Engineer: The target is the LytTr DNA-binding domain protein from Deltaproteobacteria bacterium ADurb.BinA014.

Target sequence: MQKKPRPADPDVLYSAILKLVSPLKPVPCQAVGSMIFVNPEEIAFITTVPGGLDIVDINNARWKRFDTLTALAEKFKIDPLFFKASRSEIINLRQVRALFVTPTSTREVSFKSLPADVRVSIADSSYAAFKKAMGISDKADAALKFEPKGRSKNAKK

Starting minibinder: SRIEELIEDMRAYYYRIWQLHEKYKKISAQGDSEEAEEELERILKEIKELMAKYQAAKKELEALQ

Modelled complex:
Amino acid sequence: MQKKPRPADPDVLYSAILKLVSPLKPVPCQAVGSMIFVNPEEIAFITTVPGGLDIVDINNARWKRFDTLTALAEKFKIDPLFFKASRSEIINLRQVRALFVTPTSTREVSFKSLPADVRVSIADSSYAAFKKAMGISDKADAALKFEPKGRSKNAKK
Amino acid sequence: SRIEELIEDMRAYYYRIWQLHEKYKKISAQGDSEEAEEELERILKEIKELMAKYQAAKKELEALQ
């Protein structure tokens, strides 16, 4: 008895999806006396620092790159993985864990595999585009609750 | 601008494709039922439609640059 062919293997489908974009190229970063190549899929976010950029990966390692955020954003222009969250930071949308509304009404995101207190703010001017990229409806956005103010009194150890 | 709209559309299509792939992988792991196979086919069709939208947007973007 002939059965209908199964839909594609998830791993084959994964490979087909990756072929939609240009091959992801490792990102060269400065190390002491050498150069380190960071896998773009493993980048959580990129932030400005004095003298250049820090590239923060999913293992919470920081890699130096001597570039401007604008120049790096232009290199990532056609890569749908990266989103310029503000003048100071670029995030990897696939590494975002959660979206928060702070007590001061700002939006922040946390990242998979990083501590929850490692966050990037989404600039107000970028938030509409961020919602579109992440598929966040206005109804879902309106349902977000402000984080409580204050600090824990039990922070021993 | 049209260039910014295309880039935003491409991001949304790509992110949605990856969300659907995660669902596809989860359902594939749950075993072989007729209901599961039908849902996998619906997801695959939507992924293919989004891939086509992504490629069309990319082609238009390349023509504008």

Analyst: None of these binders has been made or tested, so every structure and outcome is a prediction.

Engineer: The first trial changes the binder's isoleucine 17 to tyrosine. How does it fare?

Analyst: It underperforms the starting design by a wide margin in silico. The binder's Ile17, in its first helix, rests against the target's own Ile17. With tyrosine, the model cannot place the binder reliably. A long ring with a polar tip may fit poorly into this hydrophobic contact.

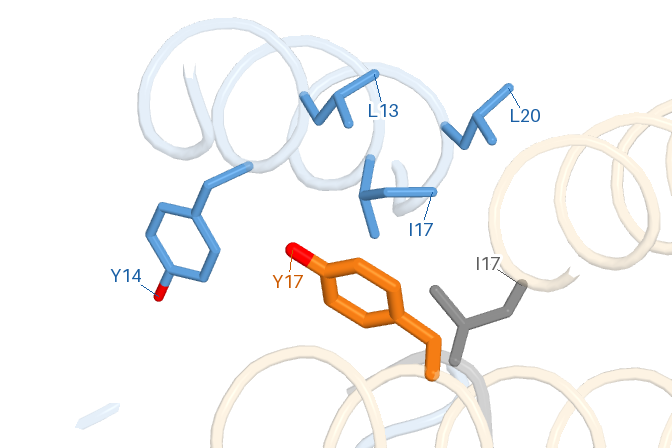
Isoleucine 17 to tyrosine near target Leu13, Tyr14, Ile17 and Leu20, with the old side chain gray, the new one orange and target residues blue. Each close-up shows one of several predicted models, with close polar atoms joined by dashes; a bond that most other predictions lack is treated as absent in the text.

Engineer: What about tyrosine 15 to phenylalanine, with glutamine 55 to glutamate?

Analyst: That pair ranks below the starting design. In the first helix, Phe15 keeps the tyrosine's contacts with target Ala133 and Met134 and adds Leu93. In the second, Glu55 meets target Leu20 as glutamine does. Losing a hydroxyl or putting a charge beside leucine could be costly, but the contacts don't settle it.

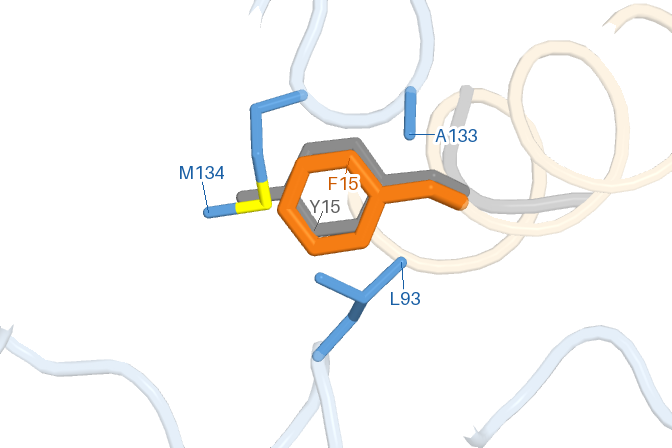
Tyrosine 15 to phenylalanine, with target Leu93, Ala133 and Met134.

Engineer: And isoleucine 7 to proline, with isoleucine 47 to arginine?

Analyst: The predicted effect is strongly negative. Originally, Ile7 in the first helix touches target Lys77, and Ile47 in the second touches target Leu13. The variant has no dependable placement. Proline can disrupt a helix, and arginine brings charge to a hydrophobic patch, so either could be responsible.

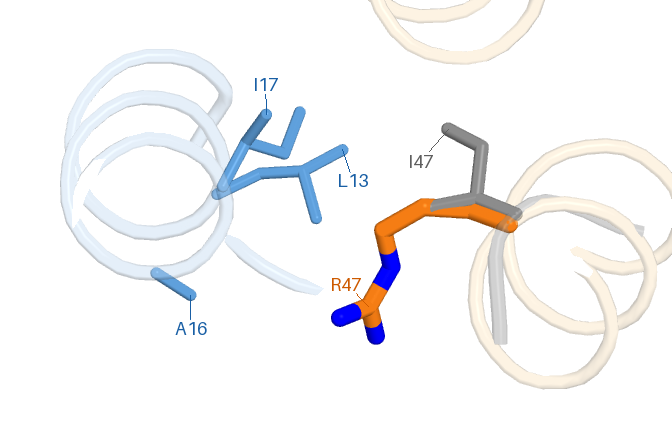
Isoleucine 47 to arginine, overlaid on the earlier design's pose, with target Leu13, Ala16 and Ile17.

Engineer: Suppose we change serine 28 to tyrosine and leucine 40 to alanine.

Analyst: This outperforms the starting design in silico and becomes the best design so far. Ser28, late in the first helix, touches only target Pro10. Tyr28 spreads across target Arg6, Asp9 and Pro10 and makes a backbone hydrogen bond with Arg6. Ala40, in the second helix, preserves the leucine's contact with target Pro7. The ring plausibly covers this loop better while alanine leaves it room, though their contributions can't be separated.

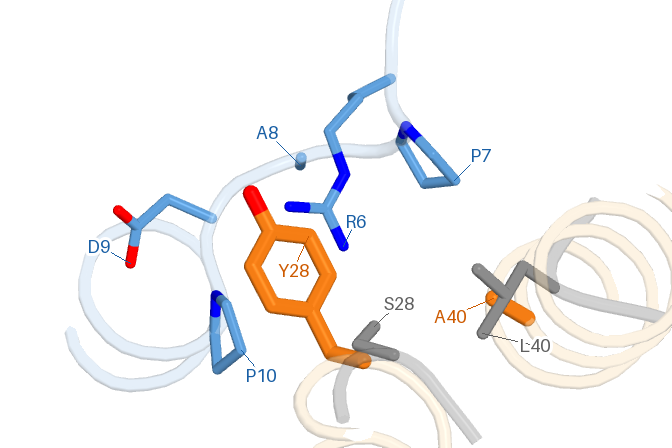
Serine 28 to tyrosine and leucine 40 to alanine, with the target stretch from Arg6 to Pro10.

Engineer: With both carried forward, what do histidine 21 to leucine and tyrosine 24 to lysine do?

Analyst: The variant ranks about level with the best design so far and isn't kept. In the first helix, His21 and Tyr24 hydrogen-bond to the target backbone at Pro10 and Ala8, respectively, and both touch target Leu13. Those bonds vanish as the binder repositions: Leu21 meets target Tyr14 and Leu18, while Lys24 only grazes the surface. The new hydrophobic fit may offset the losses.

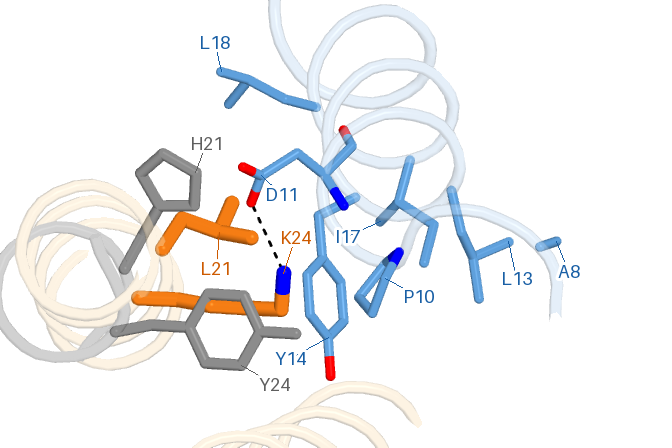
Histidine 21 to leucine and tyrosine 24 to lysine, with target Ala8, Pro10, Leu13, Tyr14, Ile17 and Leu18.

Engineer: How about tyrosine 14 to valine, with tryptophan 18 to leucine?

Analyst: By the model, this is more likely to bind, and it becomes the best design so far. Both positions lie midway along the first helix. Val14 retains the tyrosine's contacts with target Val21, Pro80 and Leu81 but loses Leu20. Trp18 reaches target Tyr14, Ile17, Leu18, Leu81 and Arg94, whereas the binder's Leu18 touches just Leu81. Shrinking contacts don't explain a gain, though relief of crowding might.

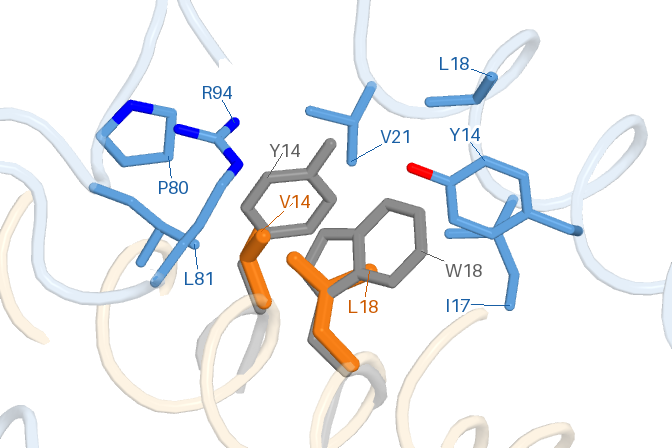
Tyrosine 14 to valine and tryptophan 18 to leucine, with target Tyr14, Ile17, Leu18, Val21, Pro80, Leu81 and Arg94.

Engineer: Building on that, what happens with tyrosine 15 to leucine and aspartate 32 to tyrosine?

Analyst: The design ranks lower. Leu15 keeps the tyrosine's contacts with target Leu81, Leu93 and Met134 and adds Ala133, but binder Arg11 loses target Leu93 and binder Val14 loses target Pro80. Position 32, in the binder's loop, makes no lasting contact with either side chain. Leucine may support its neighbors less well, although the loop edit could also matter.

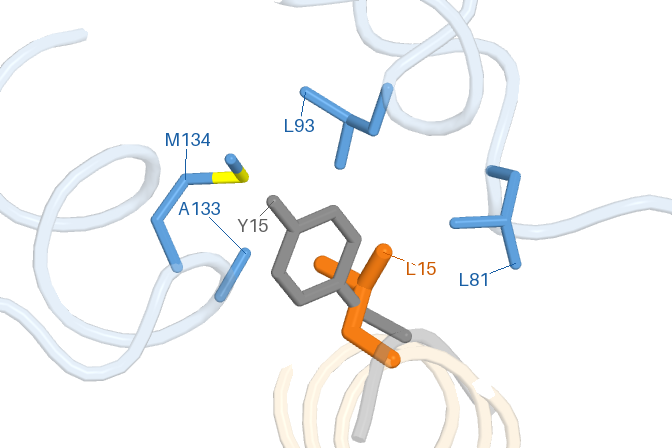
Tyrosine 15 to leucine, with target Leu81, Leu93, Ala133 and Met134.

Engineer: And tyrosine 15 to methionine, with lysine 58 to arginine?

Analyst: This scores below the best design so far. Met15 touches the same target residues as leucine does there. In the second helix, Lys58 only brushes target Leu20, while Arg58 hydrogen-bonds to its backbone. Nothing in these added contacts accounts for the decline.

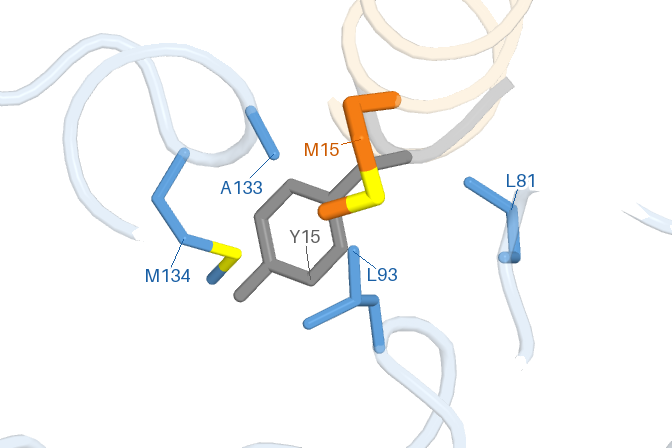
Tyrosine 15 to methionine, with target Leu81, Leu93, Ala133 and Met134.

Engineer: What comes of lysine 25 to glutamine and tyrosine 54 to isoleucine?

Analyst: The variant is far less likely to bind, by the model. Lys25, in the first helix, lies against target Pro10, and Tyr54, in the second, covers target Leu20 and Val21. After the edits, the binder's position is uncertain. Isoleucine may lack the ring's reach, but the lysine's loss could contribute too.

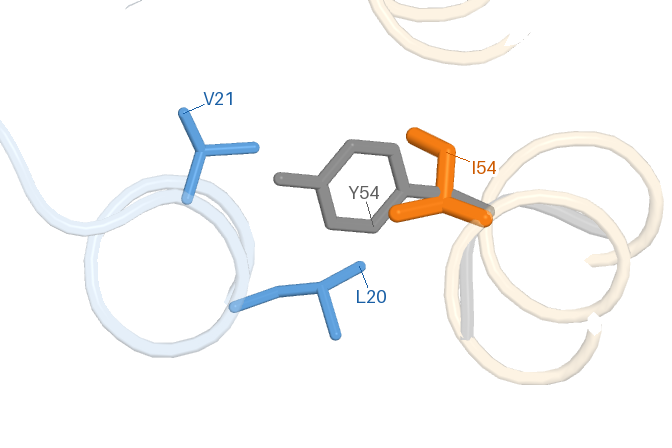
Tyrosine 54 to isoleucine, overlaid on the earlier design's pose, with target Leu20 and Val21.

Engineer: What does glutamate 37 to aspartate do alone?

Analyst: The predicted effect is essentially neutral, so glutamate stays. Early in the second helix, Glu37 hardly reaches target Lys4. Asp37 forms a salt bridge with target Arg6 and touches Pro7. Such a bridge may be worth little near the end of a chain, where water can compete for both charges.

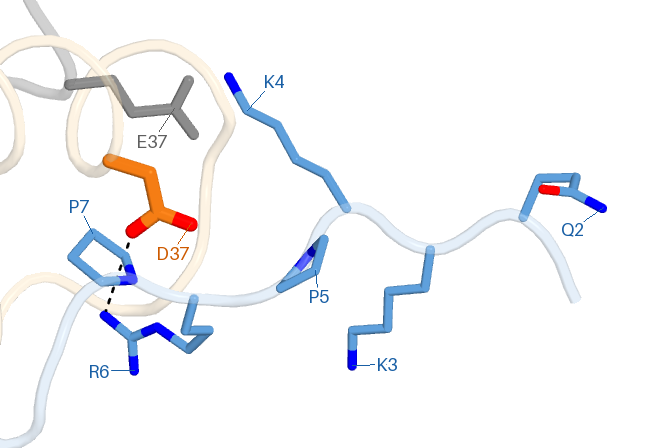
Glutamate 37 to aspartate, with the target stretch from Gln2 to Pro7.

Engineer: And tyrosine 15 to tryptophan by itself?

Analyst: It ranks much lower. Tyr15 touches target Leu81, Leu93 and Met134, but Trp15 holds only Met134, and binder Arg11 also loses target Leu93. The double ring seems too bulky to settle there. Size can't explain the other replacements at this position, which are no larger than tyrosine and each come with a second edit.

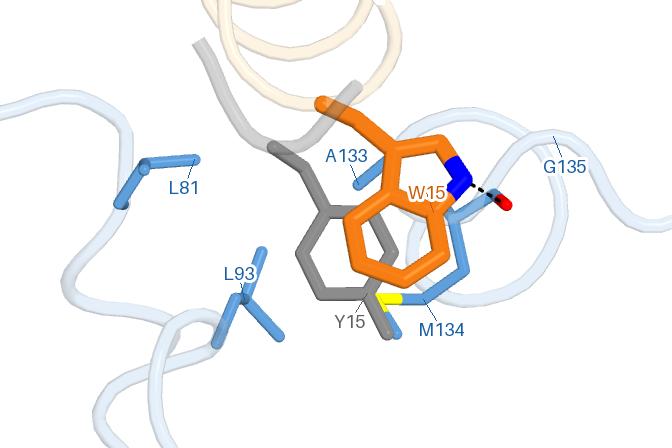
Tyrosine 15 to tryptophan, with target Leu81, Leu93, Ala133, Met134 and Gly135.

Engineer: How do isoleucine 17 to phenylalanine and glutamate 37 to tyrosine fare?

Analyst: Together they underperform badly in silico. Phe17 adds target Tyr14 to the existing contact with target Ile17, and Tyr37 reaches target Pro7. However, binder His21 loses target Leu13 and Ile17, and binder Glu8 loses its salt bridge to target Lys132. Given the earlier tyrosine result, a ring at 17 probably disturbs its neighbors even without a hydroxyl, though this trial doesn't isolate it.

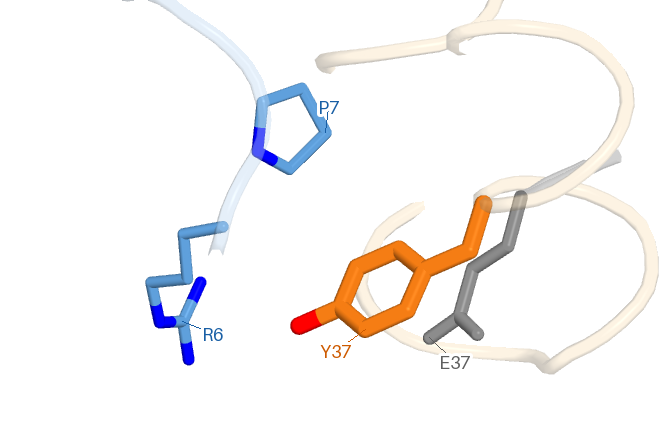
Glutamate 37 to tyrosine, with the old binder overlaid on the new pose, beside target Arg6 and Pro7.

Engineer: What about isoleucine 47 to tyrosine?

Analyst: It scores far below the best design so far. Tyr47 keeps the isoleucine's contact with target Leu13 and adds target Ile17. Meanwhile, binder His21 loses Leu13 and its hydrogen bond to target Pro10, and binder Met51 loses target Ile17. The ring appears to displace its neighbors, suggesting that this spot suits a compact hydrophobic residue.

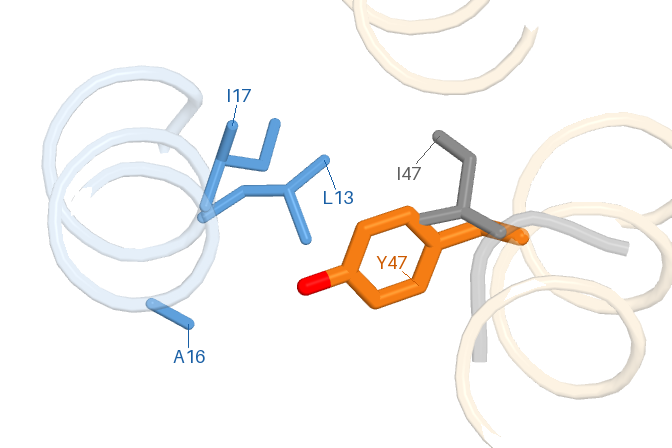
Isoleucine 47 to tyrosine, with target Leu13, Ala16 and Ile17.

Engineer: Suppose we change arginine 11 to phenylalanine and leucine 44 to methionine.

Analyst: The predicted effect is large and negative. Arg11, in the first helix, hydrogen-bonds to the backbone of target Pro80 and lies against Pro80, Phe83, Leu93 and Ala133. Phe11 meets target Lys25 instead, as the binder moves and its Glu8 and Asp9 lose their salt bridges to target Lys132. Met44, in the second helix, still touches target Leu13. Arginine's long stem and polar tip may anchor this end, although the methionine can't be cleared.

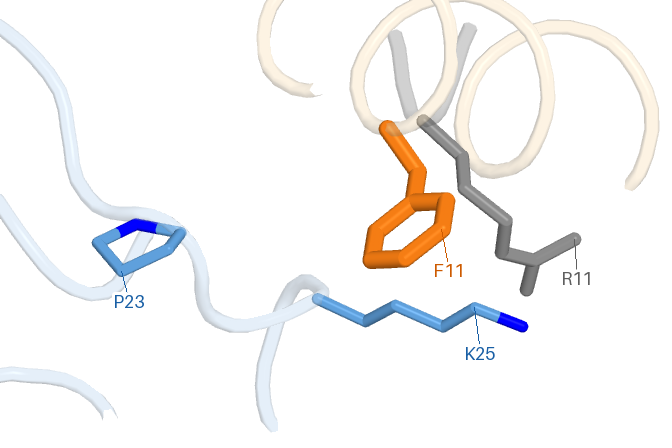
Arginine 11 to phenylalanine, with the old binder overlaid on the new pose, beside target Pro23 and Lys25.

Engineer: And lysine 58 to glutamate alone?

Analyst: That ranks lower. Lys58 makes glancing contact with target Leu20, and Glu58 makes none that persists. So small a change in contact hardly explains the result, though the reversed charge might matter.

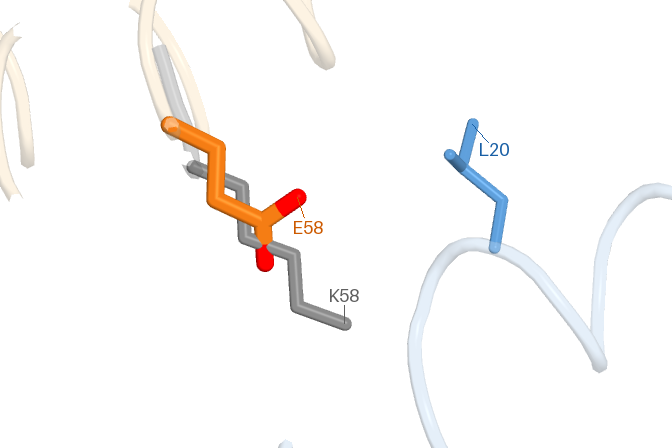
Lysine 58 to glutamate, with target Leu20.

Engineer: What happens with glutamate 37 to tryptophan and lysine 58 to tyrosine?

Analyst: By the model, binding becomes much less likely. Both rings find more surface than the charged residues they replace: Trp37 meets target Arg6 and Pro7, and Tyr58 meets target Pro23 and Ile78. Yet binder Arg11 and Tyr15 both lose target Leu93. The gains at the edges may come at the expense of that hydrophobic patch, and either edit could be the cause.

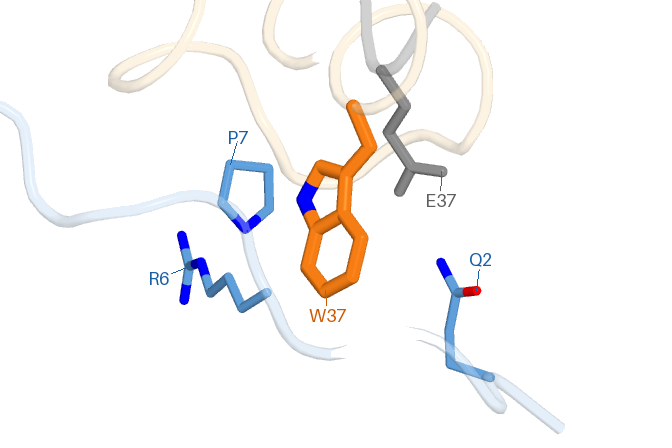
Glutamate 37 to tryptophan, with the old binder overlaid on the new pose, beside target Gln2, Arg6 and Pro7.

Engineer: How does valine 14 to tyrosine do?

Analyst: It ranks higher and becomes the best design so far. Tyr14 keeps the valine's contacts with target Val21, Pro80 and Leu81 and extends to target Ile17 and Leu20, plausibly filling the space between the target's helix and loop. Restoring tyrosine also isolates tryptophan 18 to leucine: the design now differs only there from the one that first carried Tyr28 and Ala40, and it ranks above that one. The earlier gain therefore points to the binder's Leu18.

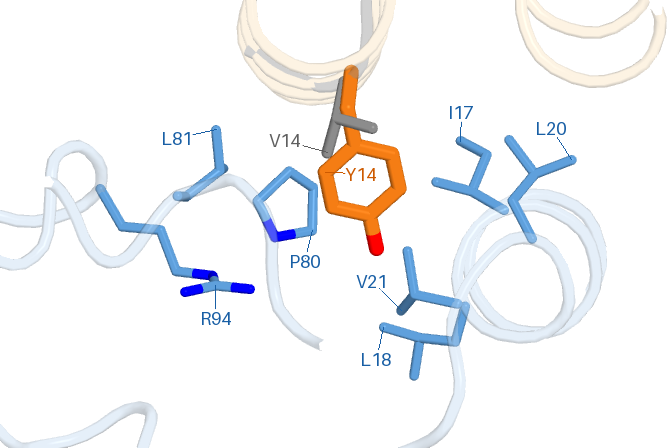
Valine 14 to tyrosine, with target Ile17, Leu18, Leu20, Val21, Pro80, Leu81 and Arg94.

Engineer: From there, what about tyrosine 14 to arginine, with tyrosine 54 to phenylalanine?

Analyst: The pair scores far lower. Binder Tyr14 sits among nonpolar target residues and shares target Leu20 with binder Tyr54. Without them, the model finds no convincing arrangement. Burying arginine's charge is a plausible cause, but Tyr54's hydroxyl could matter as well.

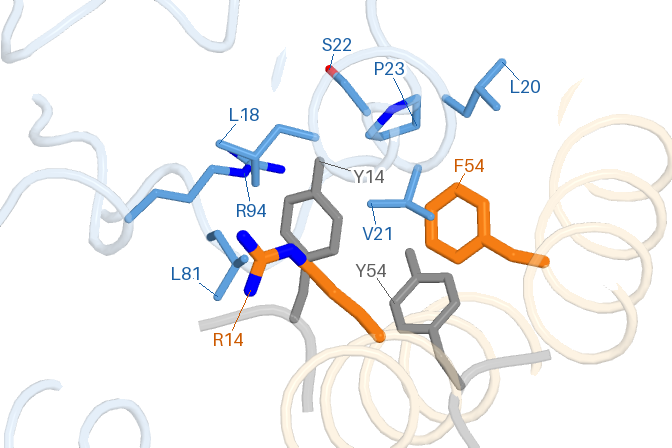
Tyrosine 14 to arginine and tyrosine 54 to phenylalanine, with target Leu18, Leu20, Val21, Pro23, Leu81 and Arg94.

Engineer: And glutamate 5 to methionine, with tyrosine 24 to tryptophan?

Analyst: It underperforms heavily in silico. Glu5, early in the first helix, only skims target Lys132, while Tyr24 fits against target Pro7, Ala8, Pro10 and Leu13 and hydrogen-bonds to the Ala8 backbone. The variant can't be placed with confidence. Since lysine at 24 is tolerated alongside Leu21, tryptophan's bulk is a likelier problem than the lost bond, though Met5 may contribute.

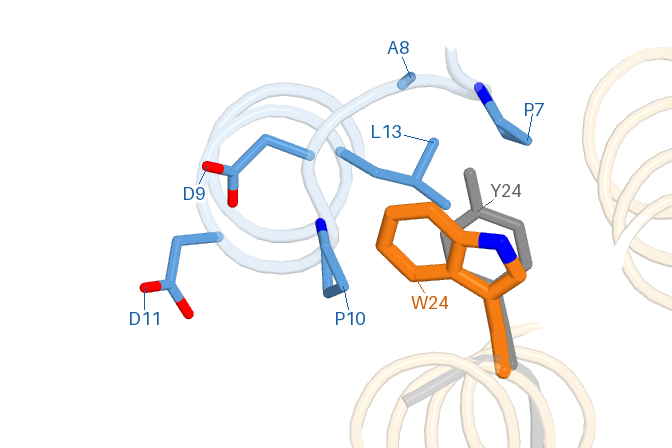
Tyrosine 24 to tryptophan, overlaid on the earlier design's pose, with target Pro7 through Asp11 and Leu13.

Engineer: Which design is best overall?

Analyst: The one carrying tryptophan 18 to leucine, serine 28 to tyrosine and leucine 40 to alanine. It ranks far above the start, and its interface is predicted with confidence.

Final sequence: SRIEELIEDMRAYYYRILQLHEKYKKIYAQGDSEEAEEEAERILKEIKELMAKYQAAKKELEALQ

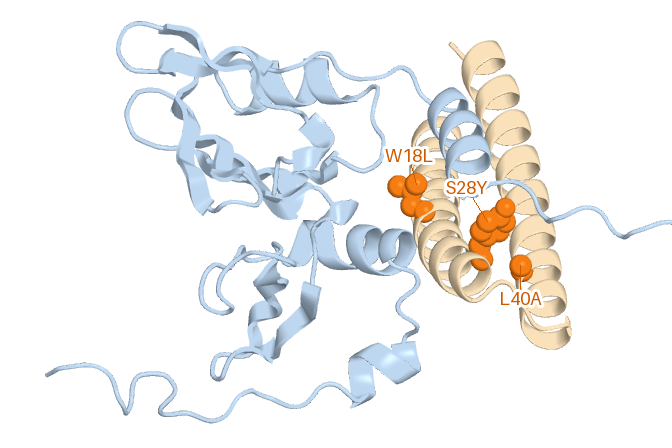
The final complex, with the target pale blue, the binder pale orange and side chains that differ from the start as orange spheres.

Engineer: So what does this target want from a binder?

Analyst: The predictions favor hydrophobic side chains of the right size along the target helix bearing Leu13, Ile17 and Leu20. On the binder, that means compact isoleucines at 17 and 47, supported by Leu44, Met51 and Tyr54. Toward the target's loop at Pro80 and Leu81, they favor tyrosine at 14 and leucine rather than tryptophan at 18.

At one end, binder Arg11 supplies a long stem and a hydrogen bond to the target backbone, Tyr15 covers target Leu93 and Met134, and Glu8 and Asp9 pair with target Lys132. At the other, binder Tyr28 with a small Ala40 suits the target stretch from Arg6 to Pro10. Binder His21 and Tyr24 add hydrogen bonds there, though one joint replacement does about as well.

The predictions argue against rings at binder positions 17 and 47, tryptophan at 15 and glutamate at 58. Less certainly, because the edits come in pairs, they discourage charge at 14 or 47, proline in the first helix, and replacing Arg11 or Tyr54. Extra contacts alone are a poor guide here, especially when they displace existing ones.